How do you cover the exposed hydrophobic side chains of a beta sheet while also satisfying the charges and backbone groups around them? That is the problem a minibinder faces at this site on a PAS domain S-box protein from Alphaproteobacteria. All structures and effects below are model predictions, and none has been checked at the bench.

Target sequence: MDRSEHSLGTSSKFELLVQSVTDYAIYMLDAQGRVASWNPGARRFKGYEHDEIIGEHFSRFYTQEDQTREIPRIALETAERDGRFEAEGWRVRKDGSRFWASVVIDPIRNPTGTVVGFAKVTRDLTERRVAEEE

Starting binder, 94 residues: SEEEEEEKKAEMLRIEEEFYEKALELTGDEEEAQELLDALEALMEVPPEDPKARLEALIYVMKLTWQKMIKNGGSEDWDELFDLLMEVFRIMNQ

Predicted complex (target, then binder):
Amino acid sequence: MDRSEHSLGTSSKFELLVQSVTDYAIYMLDAQGRVASWNPGARRFKGYEHDEIIGEHFSRFYTQEDQTREIPRIALETAERDGRFEAEGWRVRKDGSRFWASVVIDPIRNPTGTVVGFAKVTRDLTERRVAEEE
Amino acid sequence: SEEEEEEKKAEMLRIEEEFYEKALELTGDEEEAQELLDALEALMEVPPEDPKARLEALIYVMKLTWQKMIKNGGSEDWDELFDLLMEVFRIMNQ
């Protein structure tokens, strides 16, 4: 991440403030890892429109390397087994750009204890990494 | 600043009202809408010095919202509740 945002004009400073605000995307997955909710904040964060992504598997947000290593499947298995998956790593937006994310995934259980979905909280840490390197 | 904190609180209260109104519309049930509002208020009361508790409270609201959505038939309209929740959480962490 370069420092160009500090050299930009007022409009760019406003855009950097919007981007530098801790951005969170929250959304739900069904029990098979398919996107079950997609709010406008998630759209701004990852670039997909609602009708493009509902029902698609969340693995598409991972780098190809992590998909090949089956990291998305392992994450859901860990969340179900341990009650939470928590990690930092690269994620990919619709336009192919990468961002460094903090991810928490919790299983959602019905009253009989069966996993019916997952709650996912993703925080873009790219601005924090840039600030820490300064 | 004290002014920035007051503005944040005012904005979160406006979103809280909108959240309750939408929850009532979607559930058709004052008790269910109140349950969701109570969970949101509990999240809003978590101090900034306890980010782990904030995350836990957020996830609790997400889970409760999901459960209400499934009970009430689920639809795209529920995405607005998740968006309002996300806005509150974002403001809390500014």

The binder docks through helices 3 and 4. On helix 3, Leu55, Leu58, Met62 and Trp66 cover a target surface that includes Ile26, Met28, Ile108 and Val121. On helix 4, Asp79 and Asp83 meet the target's Trp38 to Gly41 stretch, while Met86 and Phe89 reach its Tyr24. Each variant is made from, and compared with, the best design so far, which I'll call the baseline.

What N93G does to predicted binding is essentially nothing, so the baseline stays. Asn93, at the end of helix 4, rests against target Tyr24, whereas glycine only grazes target Val21. That terminal contact appears dispensable.

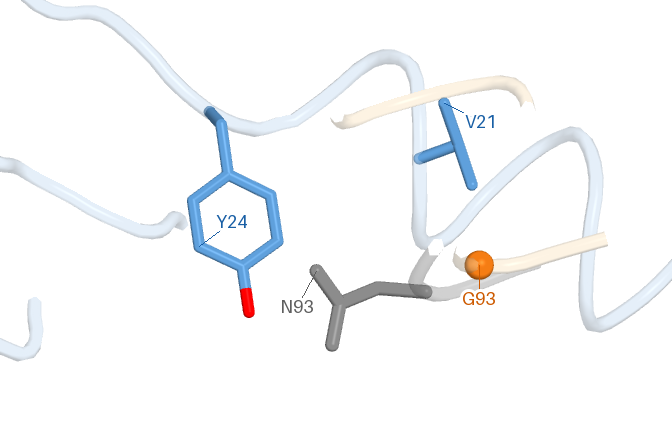
N93G beside target Val21 and Tyr24, with the old side chain in gray, the new residue in orange and the target in blue. Here and below, any dashes link polar atoms that lie close in one sampled model; a bond that most other predictions lack is treated as absent in the text.

If L85I goes ahead, the baseline remains the better predicted binder. Leu85 on helix 4 touches target Ile26, but isoleucine finds no lasting partner. The binder shifts, and its Met62 leaves target Ile26, Ala119 and Val121. Branching closer to the backbone probably fits this spot less well.

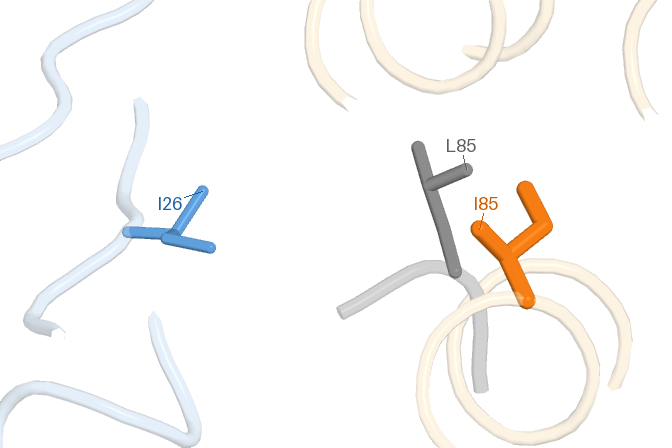
L85I with target Ile26.

For M62R, F82W and D83Y together, the predicted effect is strongly unfavorable, with no reliable docking. Originally, binder Met62 and Phe82 both cover target Met28, and Asp83 hydrogen bonds to the backbone of target Gly41. A charge on a hydrophobic patch, extra bulk and a lost hydrogen bond are all plausible causes, and this variant cannot separate them.

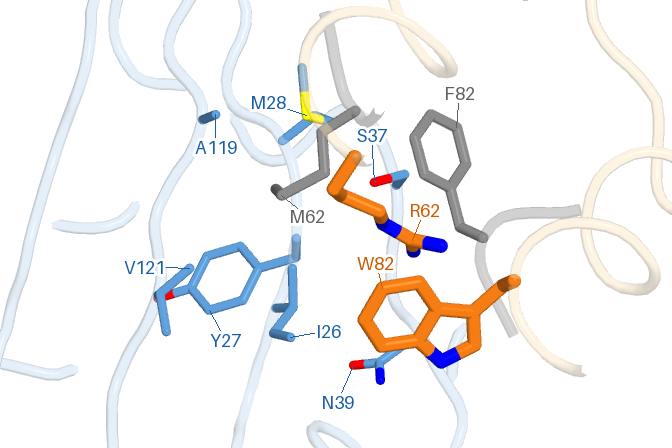
M62R and F82W among target Ile26, Met28, Ser37, Ala119 and Val121.

After E56D, the binder shows a large gain in predicted affinity, and this becomes the baseline. Glu56 on helix 3 forms a salt bridge with target Arg84 but also lies near the negative target Asp106. Aspartate, one methylene shorter, keeps the bridge without that close approach, which likely relieves repulsion. Binder Leu55 now also leans on target Arg84, while binder Lys63 gives up its salt bridge to target Asp106 and settles against target Ile108.

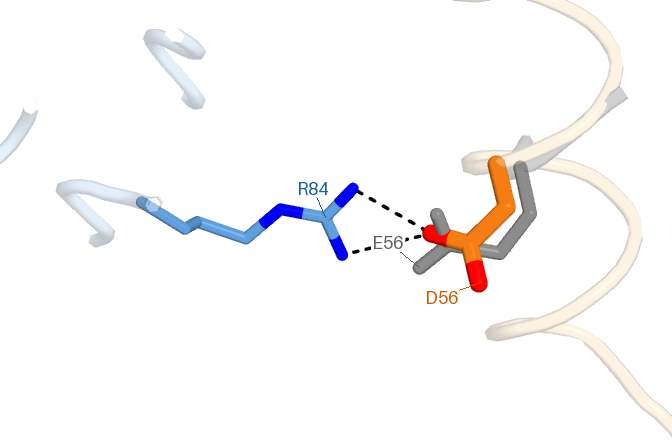
E56D with target Arg84.

What D79E does to predicted binding is reduce it sharply. Asp79 on helix 4 nestles against target Trp38 and Asn39, hydrogen bonding to the Trp38 backbone and to target His50. Glutamate keeps only the His50 bond, and the binder moves, loosening its Leu55 and Leu58 contacts. The charge is unchanged, so the extra length is the likely problem.

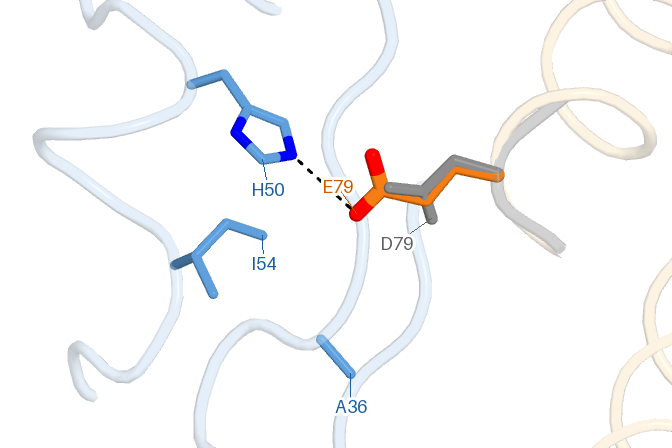
D79E near target Ala36, His50 and Ile54, with the old binder superimposed on the new pose.

With P51Y in place, the baseline is expected to be the better binder by far. Pro51 on helix 3 has no stable target contact, and tyrosine merely brushes target Tyr24 and Arg123. Elsewhere, binder Asp83 loses a hydrogen bond to target Asn39. The local contacts do not explain so large a drop.

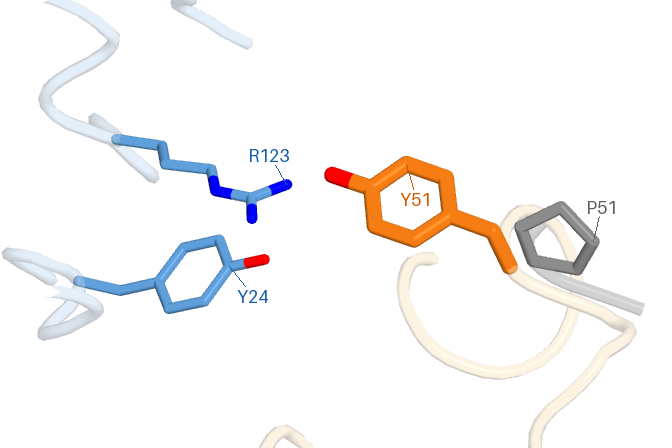
P51Y with target Tyr24 and Arg123.

The combination D56Y, E76S and D79E is computed to be very unfavorable for binding. Binder Tyr56 trades the salt bridge with target Arg84 for a hydrogen bond to target Glu86 and contact with Val104. In the binder's loop, Ser76 no longer reaches target His50, and in the shifted pose Glu79 only skims target Ser37 and Trp38. D79E is damaging alone, so the other mutations cannot be judged here.

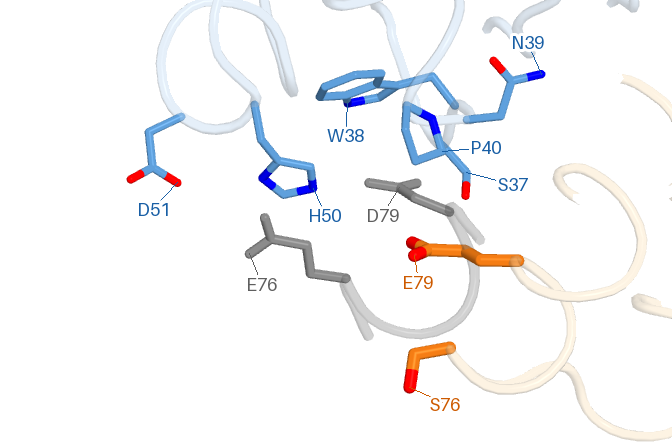
D79E and E76S beside target Ser37 to Pro40, His50 and Asp51.

After D83S, predicted affinity falls far below the baseline. Asp83 on helix 4 sits against target Pro40 and hydrogen bonds to target Asn39 and the Gly41 backbone. A carboxylate suits the start of a helix like this one, where backbone NH groups lack partners. Serine, shorter and neutral, holds none of these contacts, and as the binder shifts, its Asp79 also loses the bond to target Trp38.

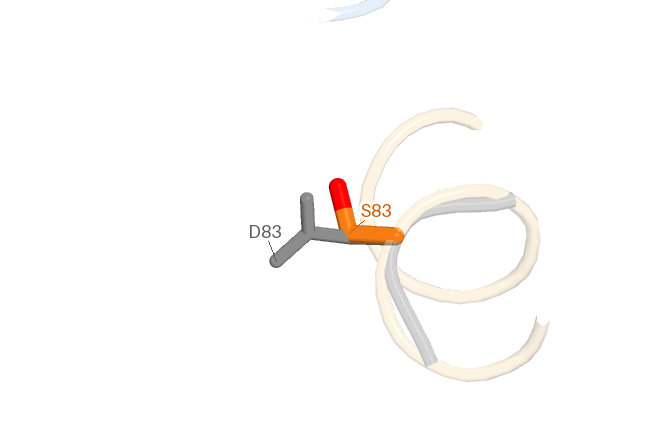
D83S with the old binder overlaid on the new pose and no target residue near enough to draw.

What L58D, E76L and D83P jointly do is cut predicted binding severely, leaving no convincing bound arrangement. L58D puts a charge where leucine meets target Val121, E76L replaces the side chain lying against target His50, and D83P removes hydrogen bonds while placing proline inside helix 4. Any of them could contribute.

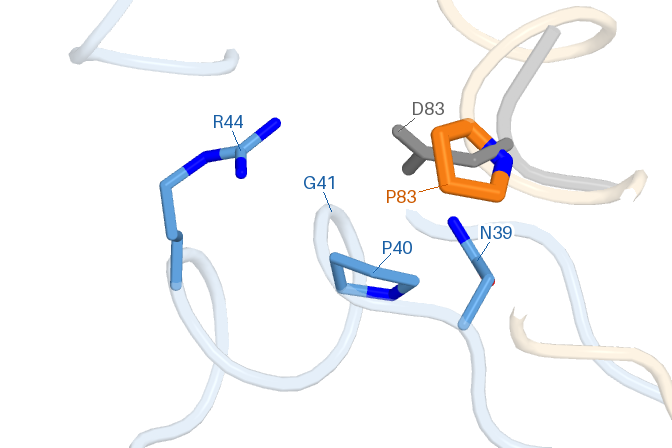
D83P, laid onto the earlier design's pose, with target Asn39, Pro40, Gly41 and Arg44.

If W66F goes ahead, the baseline is roughly matched in predicted binding, so it stays as it is. Trp66 on helix 3 spans target Met28, Ala36, Ile108, Val116 and Gly117. Phenylalanine gives up Val116 and Gly117 but keeps the rest, and binder Lys63 regains its salt bridge with target Asp106. A smaller aromatic ring seems sufficient.

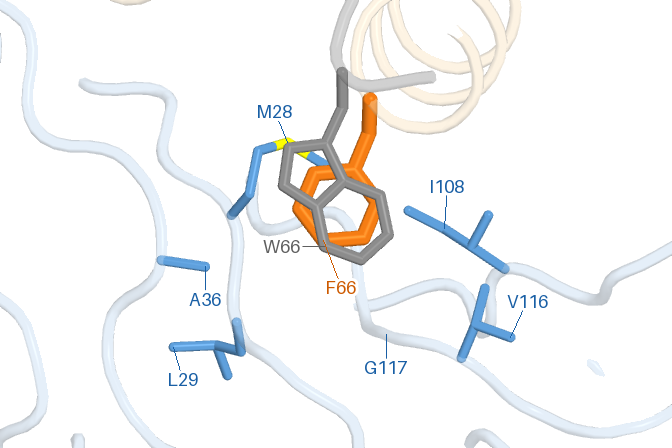
W66F among target Met28, Ala36, Ile108, Val116 and Gly117.

For I59S, the predicted effect on binding is heavily unfavorable. Ile59 lies in the middle of helix 3's binding face, against target Asp106, and with serine there the binder cannot be placed with confidence. A polar neighbor evidently need not call for a polar side chain, and isoleucine's nonpolar bulk may be what seats the helix.

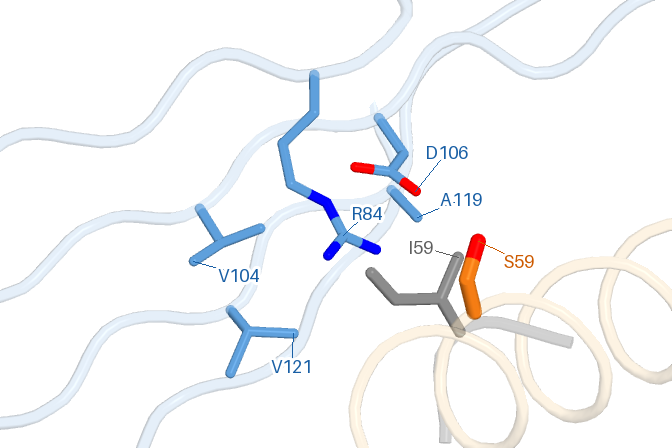
I59S, laid onto the earlier design's pose, near target Arg84, Val104, Asp106 and Val121.

After R90L, the binder shows a large loss in modelled affinity. Arg90 on helix 4 lies against target Tyr24, while leucine makes only glancing contact with it and with target Thr22. The hydrogen bond from binder Asp83 to target Asn39 also disappears. A hydrophobic side chain may be poorly suited to this edge, though the contacts leave the cause uncertain.

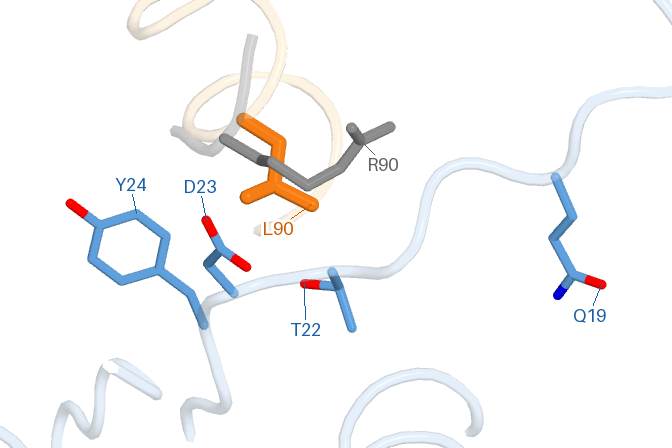
R90L with target Gln19, Thr22, Asp23 and Tyr24.

What D79H does to predicted binding is weaken it greatly. Histidine makes no persistent target contact, so the hydrogen bonds to target His50 and the Trp38 backbone are gone. Taken with D79E, this suggests that the site needs both aspartate's carboxylate and its short reach.

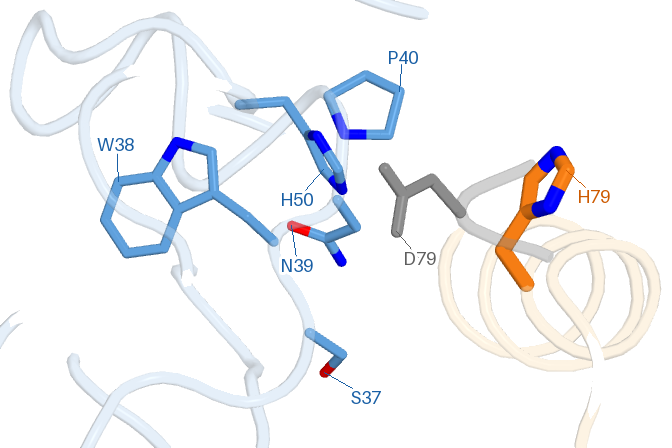
D79H beside target Ser37 to Pro40 and His50.

If M62Y is made, the baseline stays far ahead in predicted binding. Met62 on helix 3 fits among target Ile26, Met28, Ala119 and Val121. Tyrosine gains a hydrogen bond to the Ile26 backbone but abandons Ala119 and Val121, and the altered pose takes binder Leu55 off the sheet. A rigid ring probably cannot follow this surface as flexible methionine does.

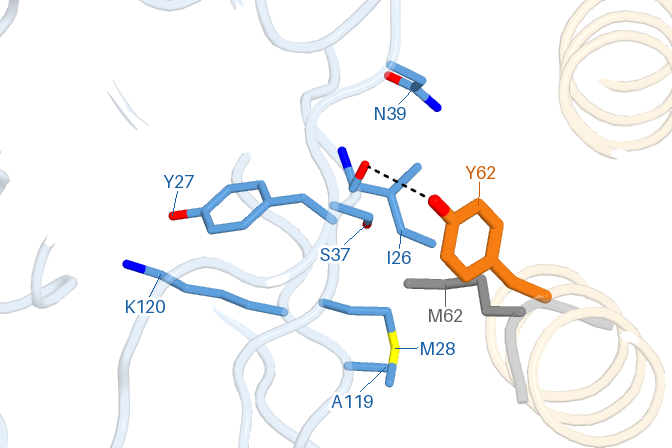
M62Y among target Ile26, Tyr27, Met28, Ala119 and Lys120.

For E49G, W66F and R90E together, the predicted effect is favorable, and all three enter the baseline. Binder loop position 49 has no regular target contact before or after. Phe66 keeps the tryptophan's partners except target Val116, and Glu90 leaves target Tyr24 and just brushes Thr22. Binder Met62 adds target Lys120 and binder Lys63 pairs with target Asp106, while binder Leu55 and Leu85 lose contacts.

No single mutation can take the credit, and W66F alone is neutral. The Lys63 bridge is not an explanation by itself, since it also appears in several much poorer variants. The result does show that arginine is not essential at position 90, at least in this combination.

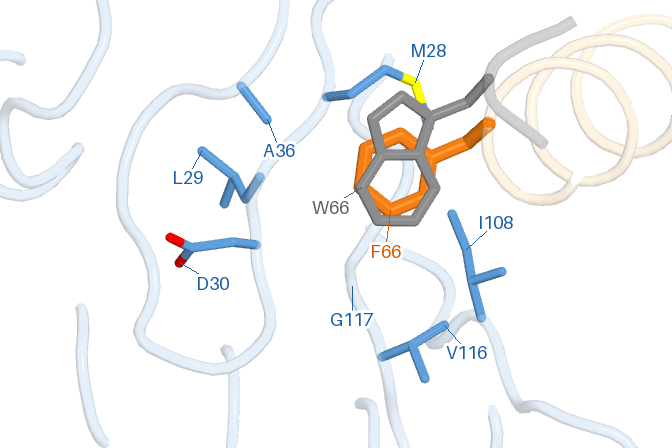
W66F with target Met28, Asp30, Ala36, Ile108, Val116 and Gly117.

After F89M, predicted affinity drops steeply relative to this baseline. Both side chains reach from helix 4 to target Tyr24, so the contacts say little about why. My inference is that a flat ring pairs with tyrosine better than a flexible chain does.

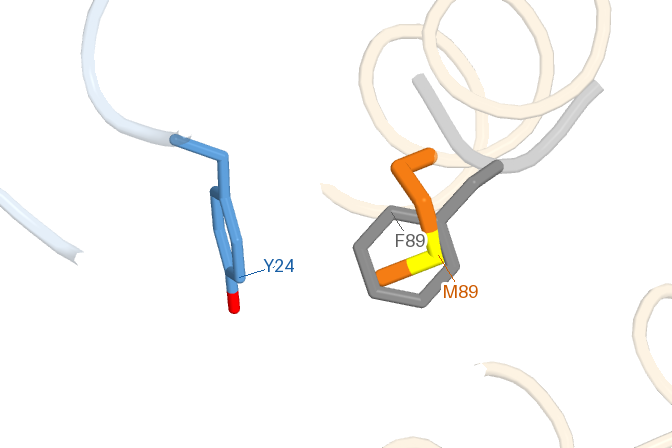
F89M with target Tyr24.

The best design overall carries E49G, E56D, W66F and R90E. It is predicted to bind far better than the starting design, and its interface is modelled with confidence.

Final sequence: SEEEEEEKKAEMLRIEEEFYEKALELTGDEEEAQELLDALEALMEVPPGDPKARLDALIYVMKLTFQKMIKNGGSEDWDELFDLLMEVFEIMNQ

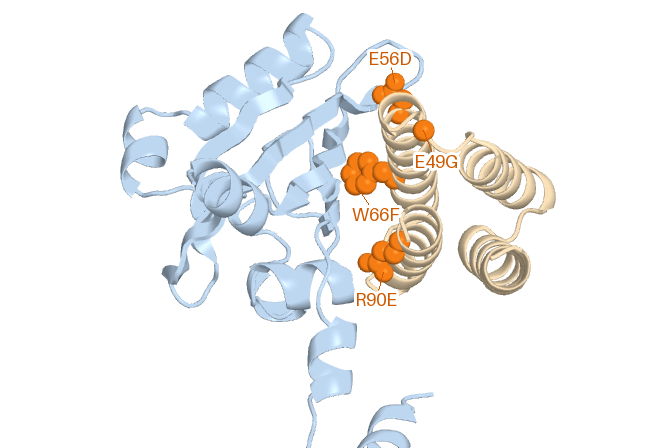
The final complex, with the target in pale blue, the binder in pale orange and the side chains changed from the start as orange spheres.

For this target, the predictions favor a closely fitted hydrophobic center. On the binder, that means flexible Met62 over the sheet, nonpolar bulk at 59, either phenylalanine or tryptophan at 66, leucine over isoleucine at 85, and Phe89 against target Tyr24. Around that center they favor short carboxylates: Asp56 for target Arg84, Asp79 for target His50 and the Trp38 backbone, and Asp83 for target Asn39.

Binder position 93 can lose its side chain, and 90 accepts glutamate in the combination tried, though leucine fares badly there. The predictions argue against lengthening or replacing the interface aspartates, shrinking 59 to serine, or putting tyrosine at 62 or 51. Even conservative swaps deserve care, because one methylene at 56 or 79 makes a large difference to predicted binding.